# A nanobody against an Idiomarinaceae plasmid stabilization system protein

The starting design was a 121-residue nanobody set against a largely helical surface of a plasmid stabilization system protein from Idiomarinaceae. All structures and binding outcomes here were computed, not measured.

Target: MNTARTLVNYTHVSQVTLTILIRYMNQFIGEVEASAIARELVLATESKLANNPKQFPVCPELEMLGITDYRQVTYKKYKVLFRLDESKQEAHVMALMRQKQSAQQLLIDYVIKAPT

Starting nanobody: EVQLVESGGGTVQPGGSLRLSCEVSGTWDLIEEIGWDRQAPGKQRELVATIASSGRLNYADSVKGRFAISRDKDKNTVYLEMNNLKPEDTAVYYCDVIGLIRTPSGPRHSWGQGTQVTVSS

Predicted structure:
Amino acid sequence: MNTARTLVNYTHVSQVTLTILIRYMNQFIGEVEASAIARELVLATESKLANNPKQFPVCPELEMLGITDYRQVTYKKYKVLFRLDESKQEAHVMALMRQKQSAQQLLIDYVIKAPT
Amino acid sequence: EVQLVESGGGTVQPGGSLRLSCEVSGTWDLIEEIGWDRQAPGKQRELVATIASSGRLNYADSVKGRFAISRDKDKNTVYLEMNNLKPEDTAVYYCDVIGLIRTPSGPRHSWGQGTQVTVSS
Repeated sequence: MNTARTLVNYTHVSQVTLTILIRYMNQFIGEVEASAIARELVLATESKLANNPKQFPVCPELEMLGITDYRQVTYKKYKVLFRLDESKQEAHVMALMRQKQSAQQLLIDYVIKAPT
Repeated sequence: EVQLVESGGGTVQPGGSLRLSCEVSGTWDLIEEIGWDRQAPGKQRELVATIASSGRLNYADSVKGRFAISRDKDKNTVYLEMNNLKPEDTAVYYCDVIGLIRTPSGPRHSWGQGTQVTVSS
């Protein structure tokens, strides 16, 4: 069985959260280094999700709230929430953040309150 | 999503100058590289100049010393200053962006509708 690679794409909310993360880091380490870290995170996320994204668990914080369709992958100080669209073999990144940030609060601010 | 609007093209005599503009809308922070390509009728599209998110500039050999690319973050605009224009610079010029991430609407590589530059003898 040939494994087709999972295509990773980024929702509007994930673009917002990535922008916020980049701008936050830029304040402390400068634009060049912030952009480099963002690229590293994106490449790592896509590499991890390419072959077997189902190996990554449902986000524990959100599972406690009854939200079971957001999975979580971690890389260094960061975590990435994603959903799977198995019919299209796609992973939809829903948010990127530092691991210590609350997934619940971020989704309330940018997903639940936003029209989509 | 990044949307691109080119302007500033026109007709000039050899030796003349033009300044092209590319207004960028959307998430500027997610642009990995932006710049200009051109395509003359019947020819392959070729890279003219780029500016990376790191600030690194790159130019095609045919335009070095005559063209300058720059970015104005306050206006979300990329410029191409074209000096000492030659008939071989006649082409449609496209603003061209490579995004950091893939969005649901399309690939990481996007470009605008183009603006015509004509250098007539």

Residues are numbered sequentially along each chain, not by an antibody scheme. In the nanobody's CDR1, L30 lay against target Q15 and L18, while D29 and E32 formed salt bridges with target R23 and R39. In CDR3, L100 met target A38, R39 and V42, I101 met Y10, Q15, L18 and V42, and R102 made a backbone-to-backbone hydrogen bond with Y10. Framework K73 paired with target E31.

Each step mutated the best design so far, called the parent.

## Step 1: D29N, L30F and E32Q

With these CDR1 mutations made, predicted binding fell sharply. No reliable pose emerged. Amides cannot form the parent's salt bridges to target R23 and R39, which may have mattered, although the bulkier F30 could also have contributed.

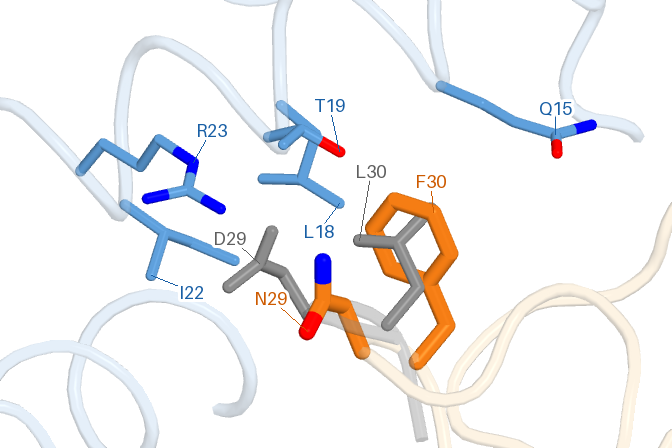
L30F and D29N near target Q15, L18, T19, I22 and R23, with old side chains gray, new ones orange and target residues blue. The close-ups each come from a single predicted structure, whose polar contacts are dashed; a bond that most other predictions lack is treated as absent in the text.

## Step 2: I101L and H109F

This CDR3 pair greatly weakened predicted affinity, and the binder could not be placed with confidence. The parent's contacts offered little explanation: leucine kept the greasy character of I101, and H109 had no consistent target partner.

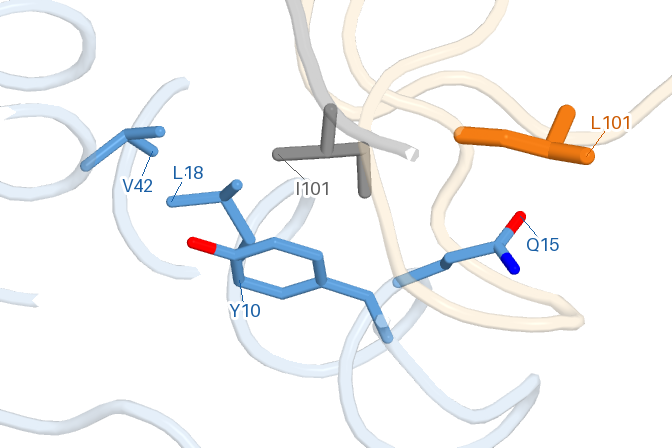
I101L, overlaid on the parent's pose, beside target Y10, Q15, L18 and V42.

## Step 3: R102K and P104W

These CDR3 changes seemed to hurt modelled binding badly, leaving the pose uncertain. R102 had touched target L7 and N9, and P104 had touched Y10. Exchanging a rigid proline for bulky tryptophan may have reshaped the loop, but the lysine was not tested separately.

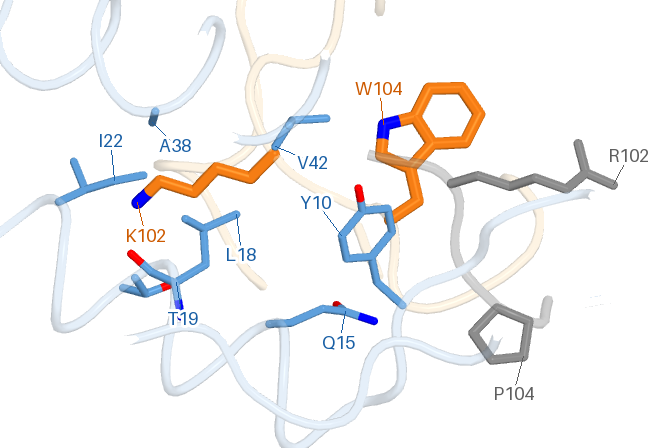
P104W and R102K, overlaid on the parent's pose, near target Y10, Q15 and L18.

## Step 4: D29G, L30V and I101Y

This mutant was expected to bind far less avidly than the parent. No dependable pose was found. It removed the acid facing target R23 and resized both side chains that shared Q15 and L18, any of which could have been costly.

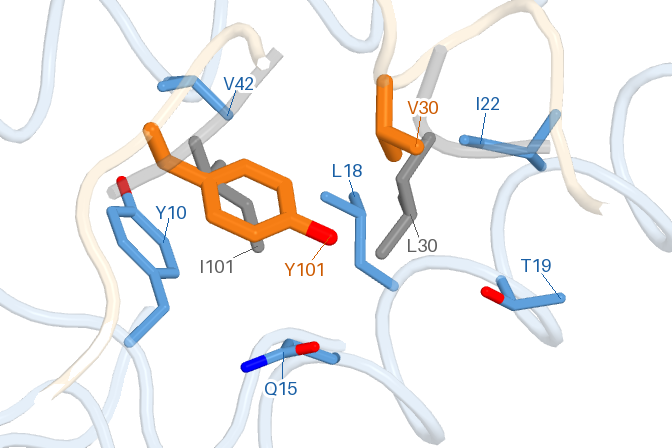
I101Y and L30V near target Y10, Q15, L18 and V42.

## Step 5: T27Y, G99S and G106S

With these mutations, the modelled complex seemed more tightly bound, and this design became the parent. In CDR1, T27 had only grazed target T19, whereas the larger Y27 rested against Q15 and V16. That added surface plausibly helped, even as binder R102 lost its contacts with L7 and N9. Neither serine steadily touched the target, though they may have stiffened CDR3.

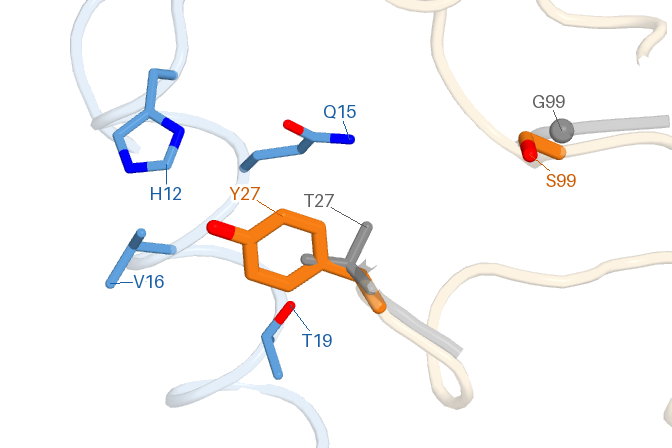
T27Y and G99S, with target H12, Q15, V16 and T19.

## Step 6: L30S and R102Y

Making these mutations sent predicted binding steeply down, with no trustworthy pose. Small, polar serine probably could not cover target Q15 and L18 as leucine had. Tyrosine may also have disturbed the backbone pairing of position 102 with target Y10.

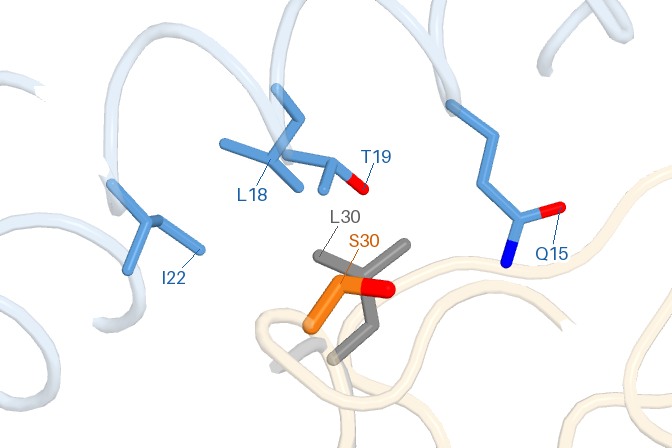
L30S beside target Q15, L18, T19 and I22.

## Step 7: D29G, I101L and T103N

This trio markedly weakened predicted affinity. G29 gave up the salt bridge to target R23, and binder Y27 lost Q15 and V16. N103 traded packing against target Y10 and Q15 for a hydrogen bond to the Y10 backbone. L101 kept isoleucine's partners, so the cost more likely lay with the other mutations.

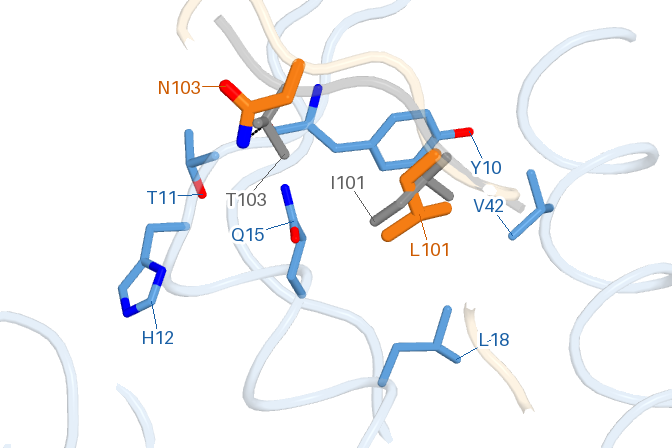
I101L and T103N near target Y10, H12, Q15, L18 and V42.

## Step 8: L30T and R102Y

These changes appeared very harmful to modelled binding. T30 hydrogen-bonded to target Q15 and touched L18 and T19, but Y102 lost the backbone bond to Y10, and binder T103 lost Q15. The new polar contact apparently did not make up for a loosened CDR3.

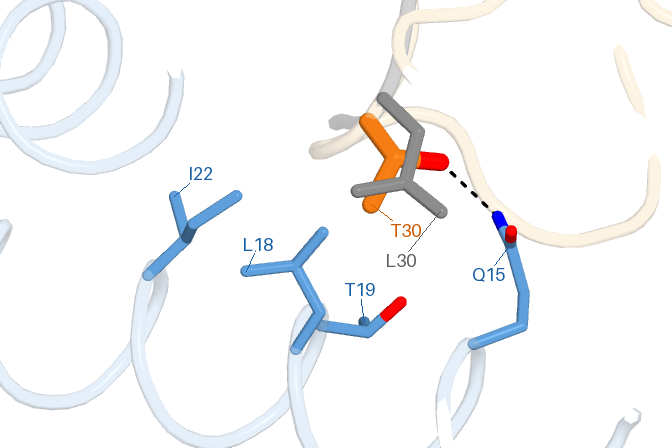
L30T beside target Q15, L18, T19 and I22.

## Step 9: D29Y, S53Y and L100I

This mutant was predicted to bind less avidly than the parent. In CDR2, Y53 reached target S35 and R39, where serine had made only glancing contact. However, Y29 lost the R23 salt bridge, I100 kept R39 but lost A38 and V42, and binder K73 no longer paired with E31. The losses seemingly outweighed the added aromatic surface.

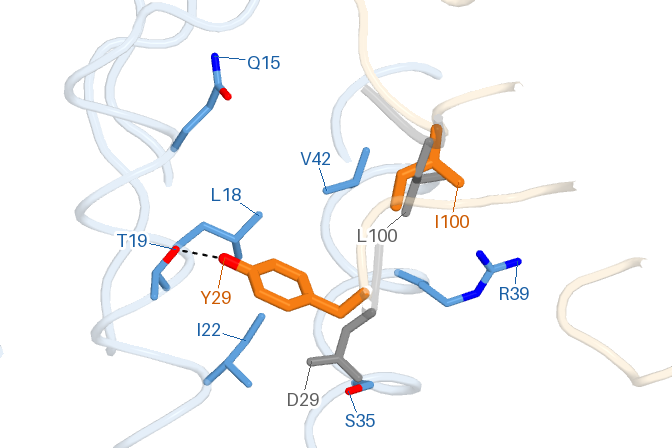
D29Y and L100I, with the parent overlaid on the new pose, near target T19, I22, R39 and V42.

## Step 10: Y27L and L30F

With this CDR1 pair, the modelled complex looked more loosely bound. L27 kept target Q15 but lost V16. F30 extended leucine's reach to T19 and I22, while binder D29 lost T19 and its R23 salt bridge, suggesting that the ring crowded its neighbor.

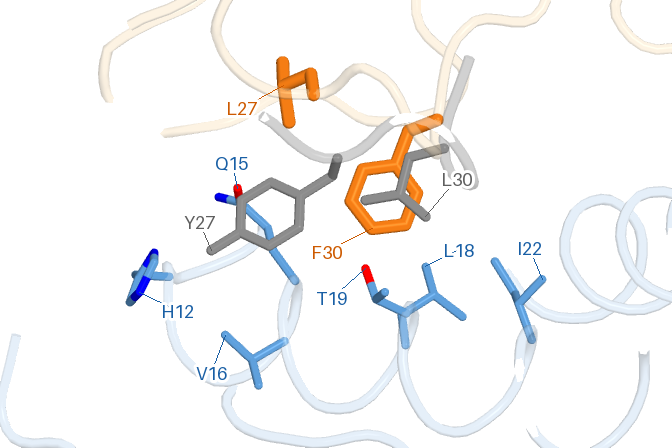
L30F and Y27L near target Q15, V16, L18, T19 and I22.

## Step 11: E32Q, I101L and P104A

When these mutations were made, predicted binding rose, and all were carried forward. The contacts did not explain the gain. Q32 touched target R39 without the former salt bridge, L101 kept the same partners, and A104, like proline, only brushed Y10. The E32 salt bridge was dispensable in this combination, and leucine at 101 was tolerated.

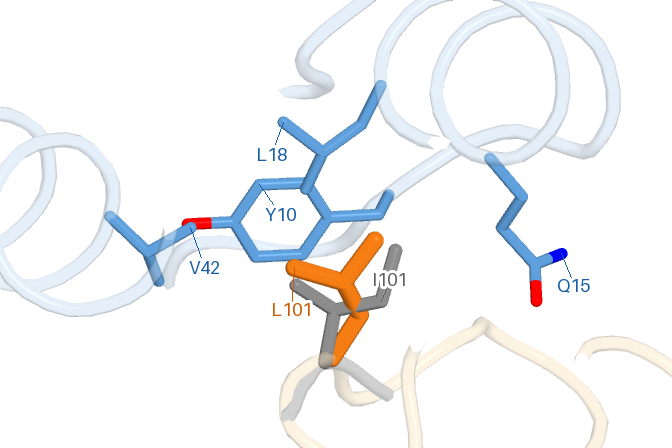
I101L among target Y10, Q15, L18 and V42.

## Step 12: L30Y and L100N

This pair severely weakened predicted affinity and left the pose unresolved. Both leucines had covered partly hydrophobic patches, L30 at target L18 and L100 at A38 and V42. Burying a hydroxyl or an amide there would probably cost more in lost hydration than it returned.

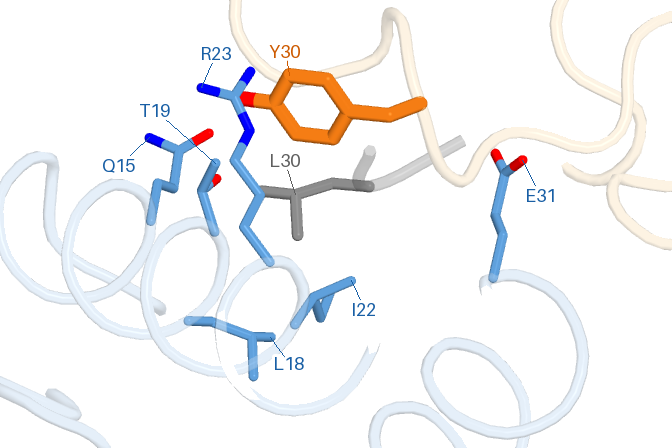
L30Y, overlaid on the parent's pose, near target Q15, L18, T19 and I22.

## Step 13: D29E and E33R

These CDR1 changes seemed to help modelled binding, giving a new parent. The longer E29 kept the R23 salt bridge, touched target I22 and no longer sat close to the like-charged target E31. Binder R71 gained a salt bridge to E31, while Y27 gained T19 but lost a hydrogen bond to H12. Position 33 had no steady contact before or after, though an indirect electrostatic contribution remained possible.

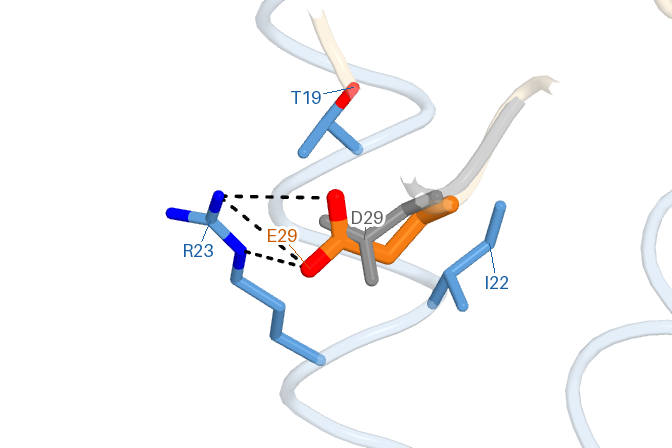
D29E beside target T19, I22 and R23.

## Step 14: Y27K and R102E

This mutant was expected to bind much less avidly than the parent. K27 kept target T19 but lost V16, and E102 lost both L7 and the backbone bond to Y10. Although that bond needs no particular side chain, arginine may have helped position the loop for it.

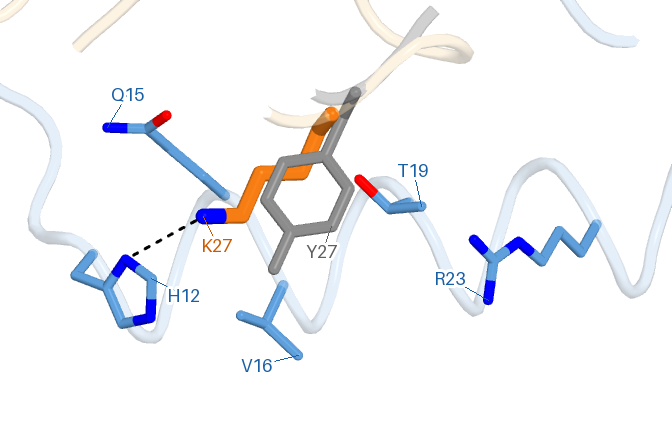
Y27K near target H12, Q15, V16, T19 and R23.

## Step 15: Y27V and L100I

With these mutations, the predicted complex seemed far looser. V27 no longer reached target V16, and binder E29 lost T19. I100 touched L18 instead of A38, R39 and V42. As in step 9, isoleucine failed to reproduce leucine's contacts, perhaps because it branches closer to the backbone.

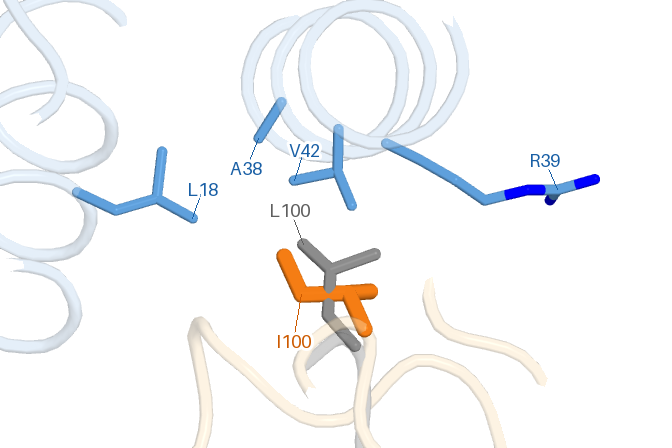
L100I near target L18, A38, R39 and V42.

## Step 16: L30I, S54K and L100A

Making these mutations lowered predicted binding drastically, and no convincing pose remained. Alanine was probably too short to span target A38, R39 and V42. I30 also changed the shape facing L18, and K54 added charge to CDR2 where serine had skimmed V32, so no single cause could be assigned.

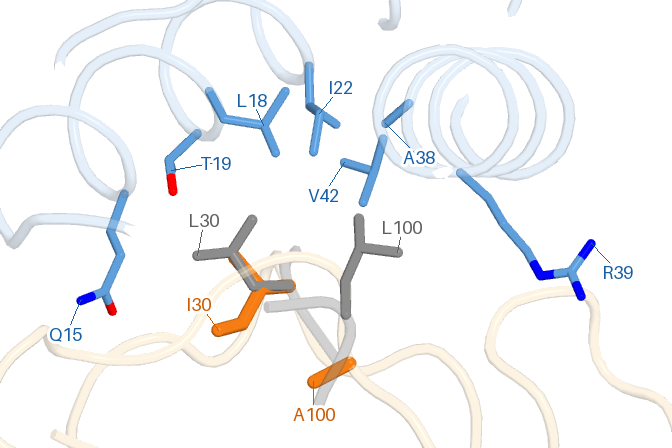
L30I and L100A, overlaid on the parent's pose, near target Q15, L18, A38, R39 and V42.

## What the target asks of a binder

The best design came from step 13 and carried T27Y, D29E, E32Q, E33R, G99S, I101L, P104A and G106S. It was predicted to bind far better than the start, with a confidently modelled interface.

Final nanobody: EVQLVESGGGTVQPGGSLRLSCEVSGYWELIQRIGWDRQAPGKQRELVATIASSGRLNYADSVKGRFAISRDKDKNTVYLEMNNLKPEDTAVYYCDVISLLRTASSPRHSWGQGTQVTVSS

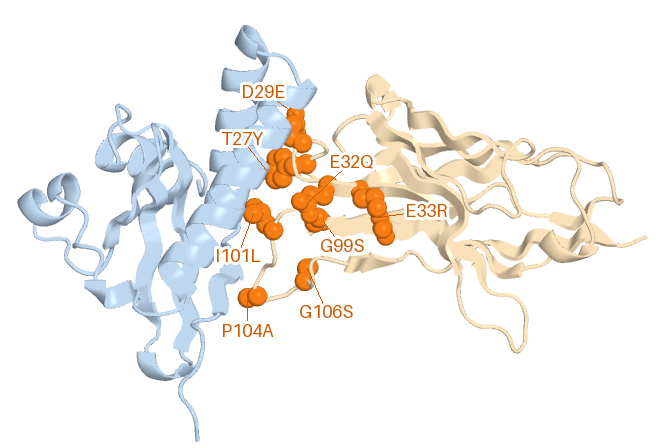
The final complex, with the target pale blue, the binder pale orange and side chains that differ from the start as orange spheres.

The predictions favored an aliphatic center: binder L30 against target Q15 and L18, L100 against A38, R39 and V42, and leucine or isoleucine at 101 against Y10, Q15, L18 and V42. Around it, they favored tyrosine at 27 over target V16 and T19, an acid at 29 (glutamate in the best design) facing R23, and basic R71 and K73 facing E31. Binder R102 held the backbone pairing with target Y10.

They disfavored removing the acid at 29, giving up Y27 or R102, and replacing L30 or L100, even with isoleucine. Because mutations always came in groups, these preferences are inferences from recurring patterns rather than isolated effects.